Mutations in a minibinder against an isochorismatase-like protein

The target is an isochorismatase-like domain-containing protein from Pseudomonas fluorescens.

Target sequence: MHQALPIIDIQPSFTPPQWLIDGTRTLIGTLPSAATVERHDESKTPFQKQLGWHPAPDDDSLIQADRIFIKHGYAPSPQTIEFLQSLKVERVLVCGLQTDTCCLAAGFALFGRREQRQPYPHCAAH

Starting binder sequence: MIVEIFLQRAIVILEERDGRLRARLYPMENGRPDYNKLKNDMTFPVEEKDEGYRFLMENFPEYLR

Co-folded model of the target and the binder:
Amino acid sequence: MHQALPIIDIQPSFTPPQWLIDGTRTLIGTLPSAATVERHDESKTPFQKQLGWHPAPDDDSLIQADRIFIKHGYAPSPQTIEFLQSLKVERVLVCGLQTDTCCLAAGFALFGRREQRQPYPHCAAH
Amino acid sequence: MIVEIFLQRAIVILEERDGRLRARLYPMENGRPDYNKLKNDMTFPVEEKDEGYRFLMENFPEYLR
């Protein structure tokens, strides 16, 4: 079965639990993988204004995936989505942080036409 | 294509067929999906995926945190 592993924002700023880091690392190397990294840019996504907190502007992935994509917002970048879709896999396994926003949104973003307006909350952190 | 989304308290499985998107939600118990306890099974046109996402967030918050 052809499968891919997008890994959402497992990075120091989000203080991932060690079991998530370790579990994700055991999967790397067995599947094509892409890690996203949120790097803070208040002008693009105002985390400080919205949440009273923000990730580091120079943060890095704790996961050495096959590809690493920087993002400045809750949804994965179009480049991340295009990469995953280009793999033409039968199954995609989404993991990472935060489960109630970025992970669920990443999964939904893999469906539909690329030119459709992105329906996910632009500024929602919930 | 099938997308499996691993959350803290649930697994959400999305599958598109013939322009429709099926979303299933199963609880995650003791670190494992419980595929016998389906909590939600909905199907909608893929063009309405935003509404589907919001439906899950609004109706199953206890599984999506």

Every statement about binding rests on a prediction of the interface, so structures and outcomes alike are computed rather than measured.

The first candidate, with leucine in place of binder Val3 and methionine in place of Tyr53, is predicted to impair binding severely. In the starting design, Val3 rests against target Val92, Leu110 and Phe111, while helical Tyr53 meets target Leu104, Ala105, Phe108 and Tyr120. The candidate cannot be placed reliably on the target, so neither mutation can be singled out. The starting sequence remains the working design.

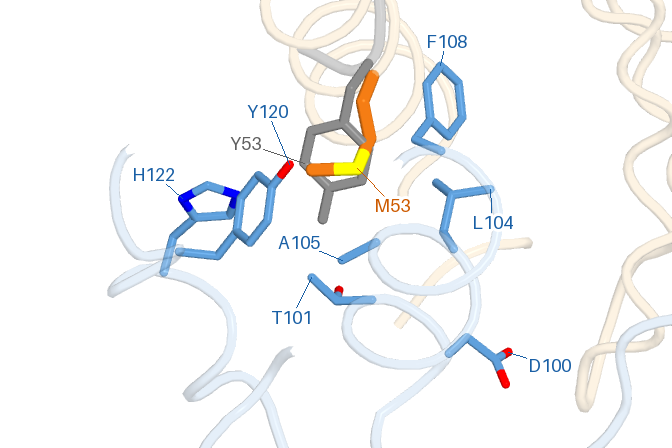
Methionine (orange) in place of binder Tyr53 (gray), with target residues in blue, including Leu104, Phe108 and Tyr120. Each close-up shows one of several predicted models, with close polar atoms joined by dashes; some don't hold up in repeat predictions, and the text doesn't count them.

Pairing alanine in place of Lys37 with methionine in place of Tyr53 is expected to make little difference, and neither is kept. Binder position 37 has no lasting contact with the target. Met53 retains target Leu104, Ala105 and Phe108 but gives up Tyr120. This tolerance of methionine suggests that Leu3 causes the first candidate's loss.

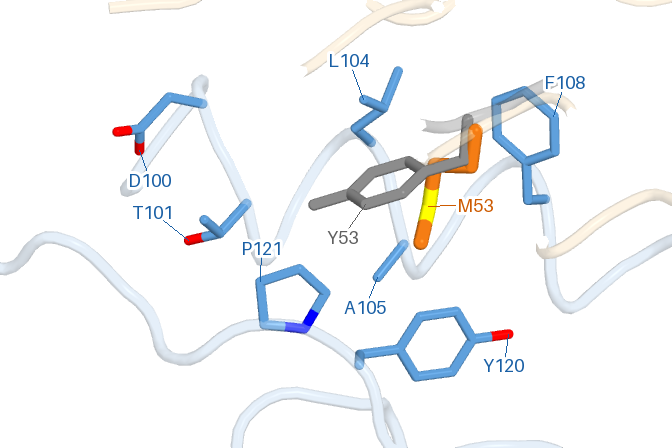
Methionine in place of binder Tyr53, near target Leu104, Ala105, Phe108 and Tyr120.

Proline in place of Phe6, with methionine in place of Arg54, is computed to be roughly neutral and is not adopted. Proline still touches target Leu93 but, lacking an amide hydrogen, loses the backbone hydrogen bond to target Val94. Binder position 54 stays clear of the interface. The contacts do not explain why the lost bond costs so little.

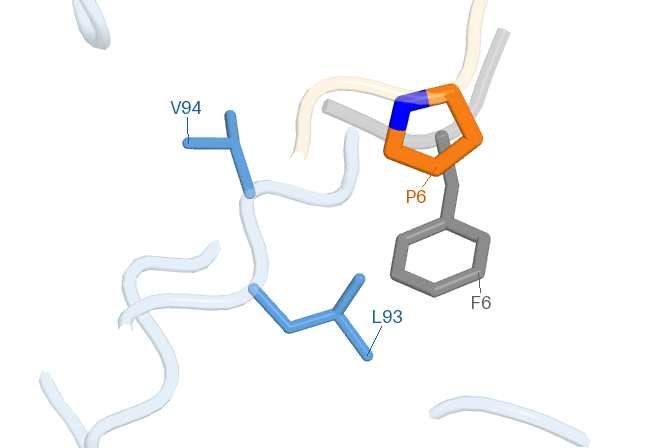
Proline in place of binder Phe6, beside target Leu93 and Val94.

Serine in place of Val3 and valine in place of Ile5 are together expected to hurt. Both original residues project from the binder's first strand onto a largely nonpolar surface, Ile5 reaching target Val94, Cys103, Leu104 and Gly107. The candidate's placement is uncertain, but smaller side chains, one of them polar, probably cover this surface less well.

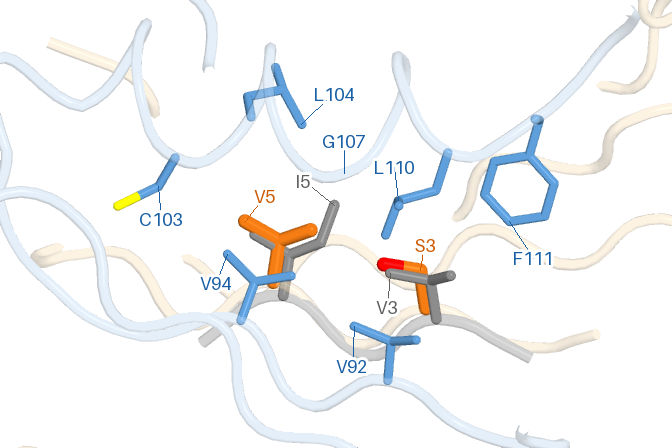
Serine in place of binder Val3 and valine in place of Ile5, facing target Val92, Val94, Leu104 and Phe111.

A candidate with isoleucine in place of Glu4, glutamine in place of Glu16 and threonine in place of Leu64 is predicted to improve binding. Ile4 gives up a salt bridge to target Arg91, yet still lies against Arg91 and Leu93 and keeps the backbone bonds to target Val92 and Val94. Gln16 stays on target Phe111, while Thr64 only grazes the target, without the earlier backbone bond to its Asp100. Isoleucine's preference for strands may contribute, though no mutation is isolated. All three enter the working design.

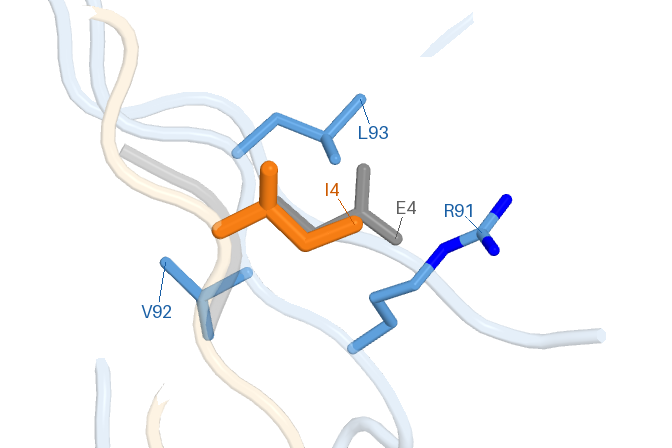
Isoleucine in place of binder Glu4, alongside target Arg91, Val92 and Leu93.

With isoleucine in place of both Val3 and Val46, the result is computed to be strongly unfavorable. Ile3 adds target Gly107 to its neighbors and Ile46 remains on target Phe111, but binder Lys49 loses its contact with target Phe108 and its hydrogen bond to the Phe111 backbone. Extra bulk around Phe111 may disturb a close fit.

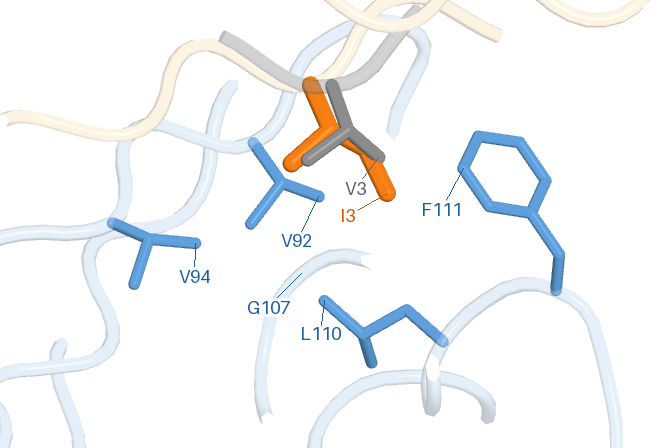
Isoleucine in place of binder Val3, among target Val92, Gly107, Leu110 and Phe111.

Tryptophan in place of Phe6, methionine in place of Leu21 and histidine in place of Arg54 are jointly predicted to impair binding. Trp6 keeps the backbone bond to target Val94 but leaves Leu93, a possible source of the loss. Met21 preserves the contacts with target Phe108 and Phe111, and position 54 again makes no consistent contact.

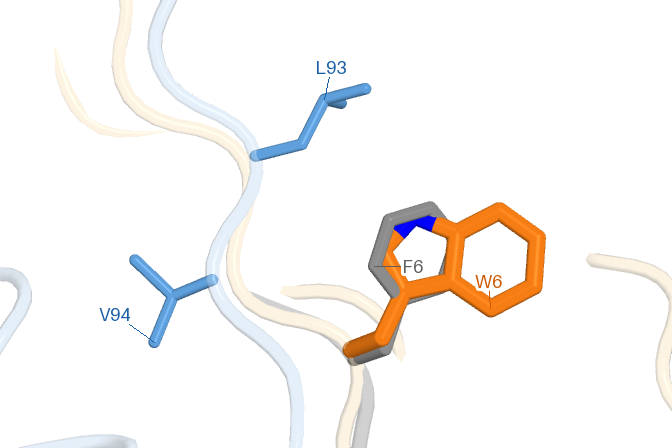
Tryptophan in place of binder Phe6, with target Leu93 and Val94.

Methionine in place of Gln16, combined with serine in place of Tyr53, is expected to help. Met16 offers target Phe111 a less polar partner. Ser53 keeps target Phe108 and Tyr120 while releasing Leu104 and Ala105, and binder Val3, Ile5 and Leu7 gain target Gly107, Phe108 and Leu104, respectively. Although some contacts lapse elsewhere, the pair may let the first strand settle closer to the target helix. Both mutations are carried forward.

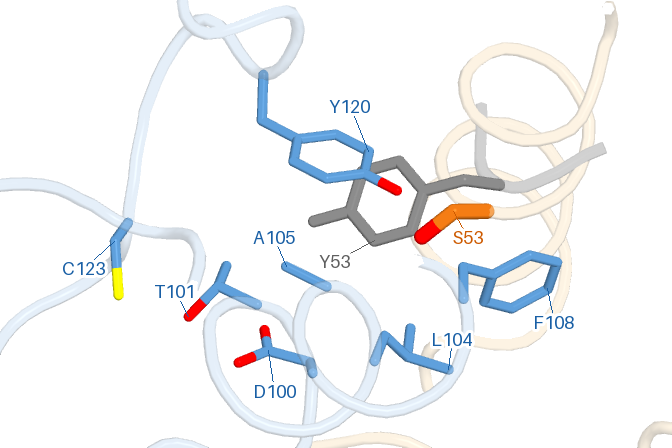
Serine in place of binder Tyr53, near target Leu104, Ala105, Phe108 and Tyr120.

Introducing arginine in place of Phe6 and alanine in place of Leu56 is computed to be highly unfavorable. Arg6 holds the backbone bond to target Val94 but loses Leu93. Ala56 still touches target Phe108 and adds Leu104, whereas binder Ile5 loses Phe108 and Lys49 loses its bond to target Phe111. Either a charge on the strand or a smaller side chain in the binder helix could be responsible.

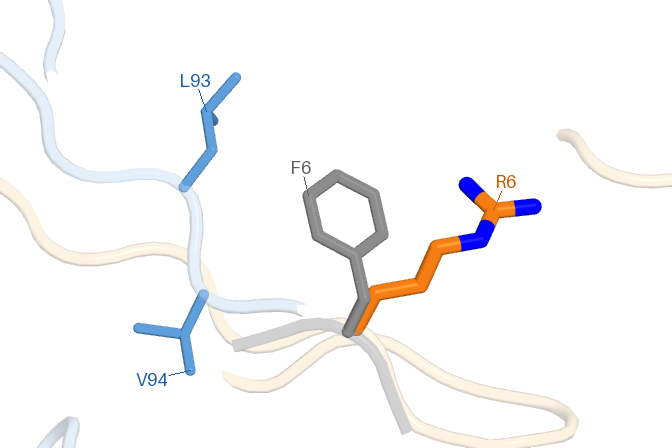
Arginine in place of binder Phe6, next to target Leu93 and Val94.

Tyrosine in place of Phe6 with phenylalanine in place of Leu14 is expected to hurt considerably. In the working design, Phe6 covers target Leu93, and Leu14 extends from the second strand to target Gly107, Phe108 and Phe111. No dependable complex emerges, so crowding of the target helix by a ring at position 14 is only a conjecture.

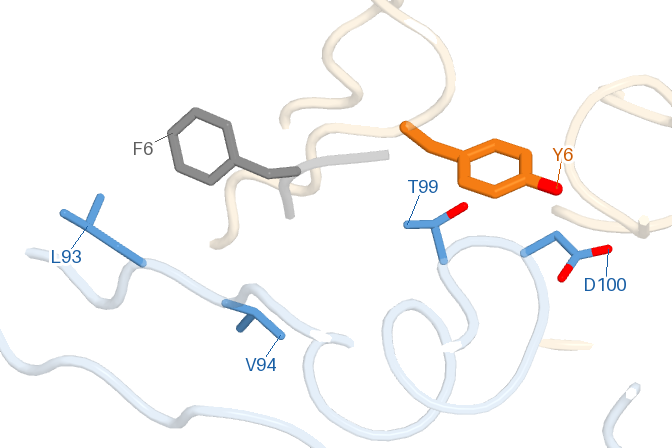
Tyrosine in place of binder Phe6, overlaid on the earlier design's pose near target Leu93 and Val94.

The combination of isoleucine in place of Val3, valine in place of Lys49 and phenylalanine in place of Thr64 is predicted to impair binding sharply. Its contacts are unresolved. Valine cannot reproduce the hydrogen bond from the Lys49 side chain to the target Phe111 backbone, and a bulky ring may disrupt the bonds that Thr64 now makes with target Thr99 and Asp100. Ile3 also appears in a poor candidate again.

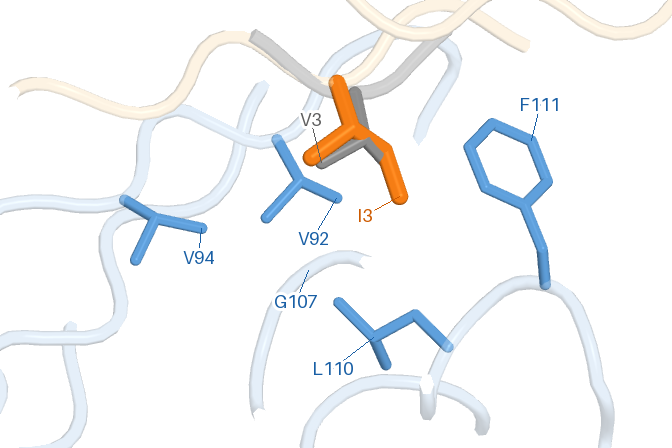
Isoleucine in place of binder Val3, facing target Val92, Leu110 and Phe111.

Leucine in place of Ile4 and methionine in place of Leu14 are computed to be very unfavorable together. The original residues lie on target Arg91 and Leu93 and on the target helix around Phe108, respectively, and the candidate has no trustworthy placement. Both mutations preserve nonpolar character, which suggests that side-chain shape matters at one or both sites.

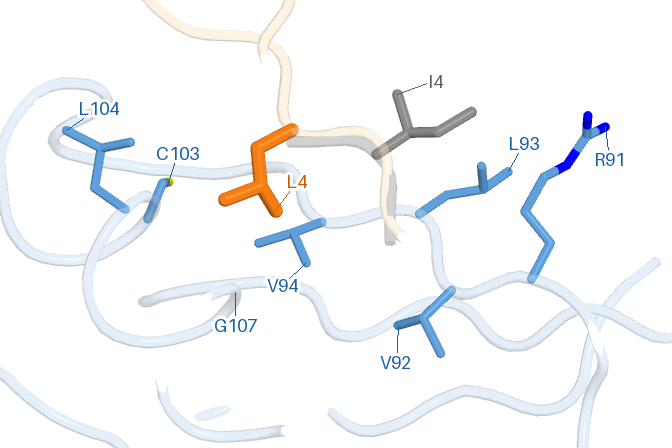
Leucine in place of binder Ile4, superimposed on the earlier design's pose beside target Arg91, Val92 and Leu93.

Tyrosine in place of Asp50, together with leucine in place of Arg65, is predicted to improve binding. Where Asp50 forms a hydrogen bond with target Tyr120, Tyr50 spreads across target Ala105, Phe108, Ala109, Glu115 and Pro119. Terminal Leu65 stays against target Asp100 without the former salt bridge, and binder Glu51 gains a salt bridge to target Arg117. Burial of the new ring is a plausible explanation, though it is not tested alone. The working design takes both mutations.

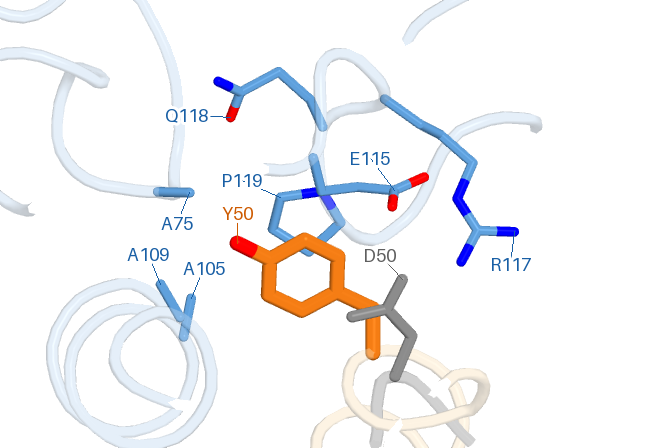
Tyrosine in place of binder Asp50, among target Ala105, Ala109, Glu115 and Pro119.

A candidate carrying valine in place of Leu21 and phenylalanine in place of Tyr50 is expected to hurt greatly. The shorter Val21, on the third strand, keeps target Phe111 but no longer reaches Phe108. Phe50 leaves most of the tyrosine's site and merely brushes target Pro119 and Tyr120. The hydroxyl may help seat the ring, but the shortening at position 21 could matter as much.

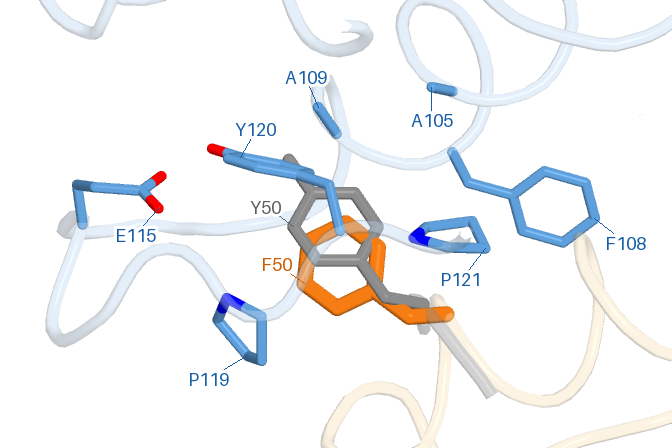
Phenylalanine in place of binder Tyr50, with target Phe108, Glu115, Pro119 and Tyr120.

Leucine in place of Glu51 plus threonine in place of Arg54 is computed to be markedly unfavorable. In the working design's helix, Glu51 pairs with target Arg117, and Arg54 now leans on target Tyr120. The new arrangement is uncertain, but leucine cannot form the salt bridge, and threonine may be too short to reach the ring.

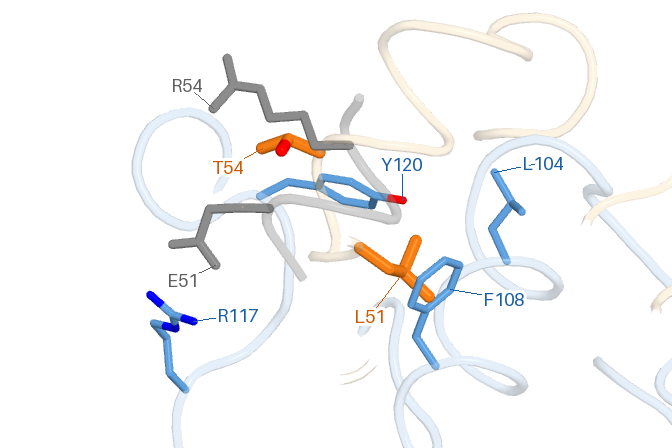
Leucine in place of binder Glu51 and threonine in place of Arg54, laid over the earlier design's pose near target Arg117 and Tyr120.

With asparagine in place of Met1 and glycine in place of Lys49, the mutations are predicted to impair binding heavily. Met1 covers target Val92 and Phe111, while Lys49 lies along target Phe108 and bonds to the backbone of Phe111 and Arg113. No reliable complex is obtained. Glycine removes those side-chain interactions and may loosen the binder helix, and polar asparagine probably suits the methionine's site poorly.

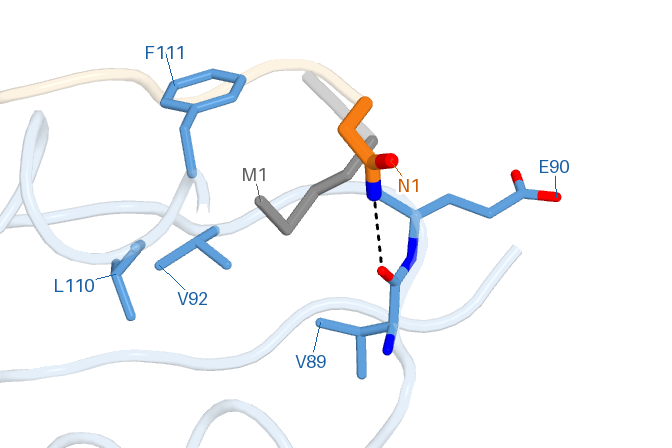
Asparagine in place of binder Met1, near target Val92, Leu110 and Phe111.

Glutamate in place of Ile4, accompanied by asparagine in place of Asp34, is expected to hurt. The salt bridge to target Arg91 returns and the backbone bonds persist, while several peripheral contacts shift. Because binder position 34 makes no stable contact, the loss probably arises at position 4, where a beta-branched residue appears more useful than an ion pair.

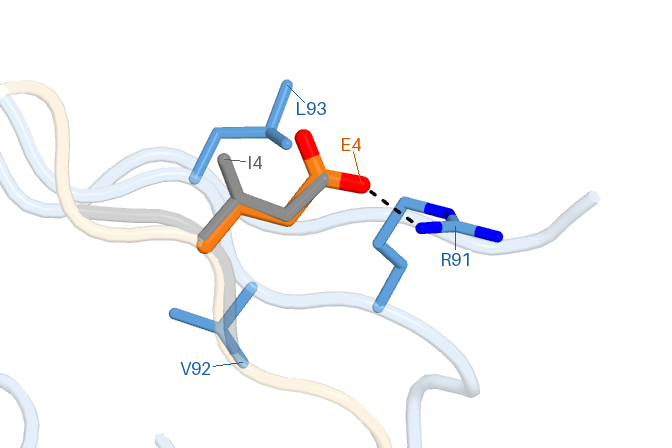
Glutamate in place of binder Ile4, alongside target Arg91, Val92 and Leu93.

Leucine in place of Ile5 with alanine in place of Lys49 is computed to be strongly unfavorable. Ile5 sits between target Val94 and the helical residues Cys103, Leu104, Gly107 and Phe108, where different branching may fit badly. Alanine cannot supply the lysine's side-chain hydrogen bonds. The candidate's position on the target is uncertain, and the two effects cannot be separated.

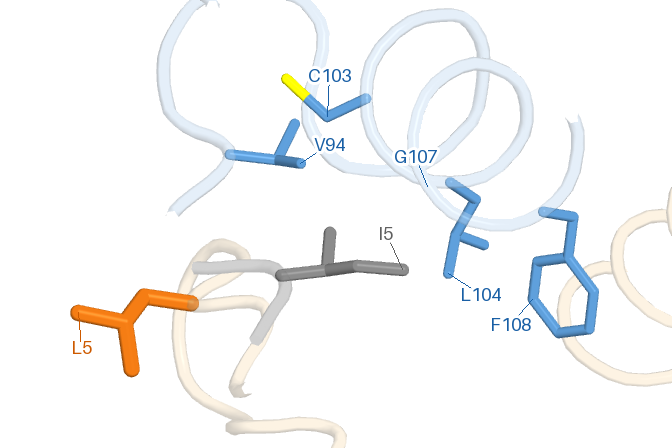
Leucine in place of binder Ile5, mapped onto the earlier design's pose among target Val94, Leu104 and Phe108.

The best design overall is the working design that emerges from the Tyr50 and Leu65 candidate. It also carries Ile4, Met16, Ser53 and Thr64, has a confidently modelled interface, and is predicted to bind far better than the starting design.

Final binder sequence: MIVIIFLQRAIVILEMRDGRLRARLYPMENGRPDYNKLKNDMTFPVEEKYEGSRFLMENFPEYTL

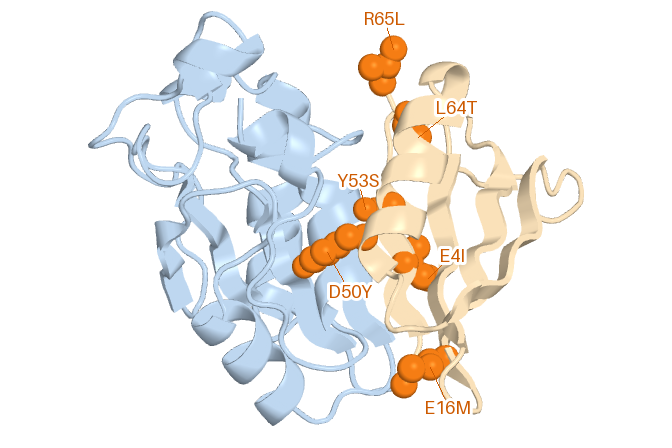
The final complex, with the target in pale blue, the binder in pale orange and side chains that differ from the start as orange spheres.

The predictions favor a binder whose first strand pairs with the backbone of target Glu90, Val92 and Val94 and carries beta-branched Val3, Ile4 and Ile5. Every candidate that departs from these residues fares worse, even with conservative replacements, although each has accompanying mutations. At binder position 6, phenylalanine and proline both keep target Leu93 covered, whereas candidates with tryptophan, arginine or tyrosine do poorly.

Around target Phe108 and Phe111, the predictions favor closely fitted nonpolar side chains at binder positions 1, 14, 16, 21, 46 and 56. The preferred binder helix has Lys49 bonding to the target backbone, Tyr50 lying between target Ala105 and Pro119, Glu51 paired with target Arg117, a small Ser53, and Arg54 against target Tyr120. Salt bridges to target Arg91 and Asp100 appear dispensable. The changes to avoid, on this computed evidence, are added bulk at binder positions 3 and 14, altered branching in the first strand, and removal of the Lys49 side chain.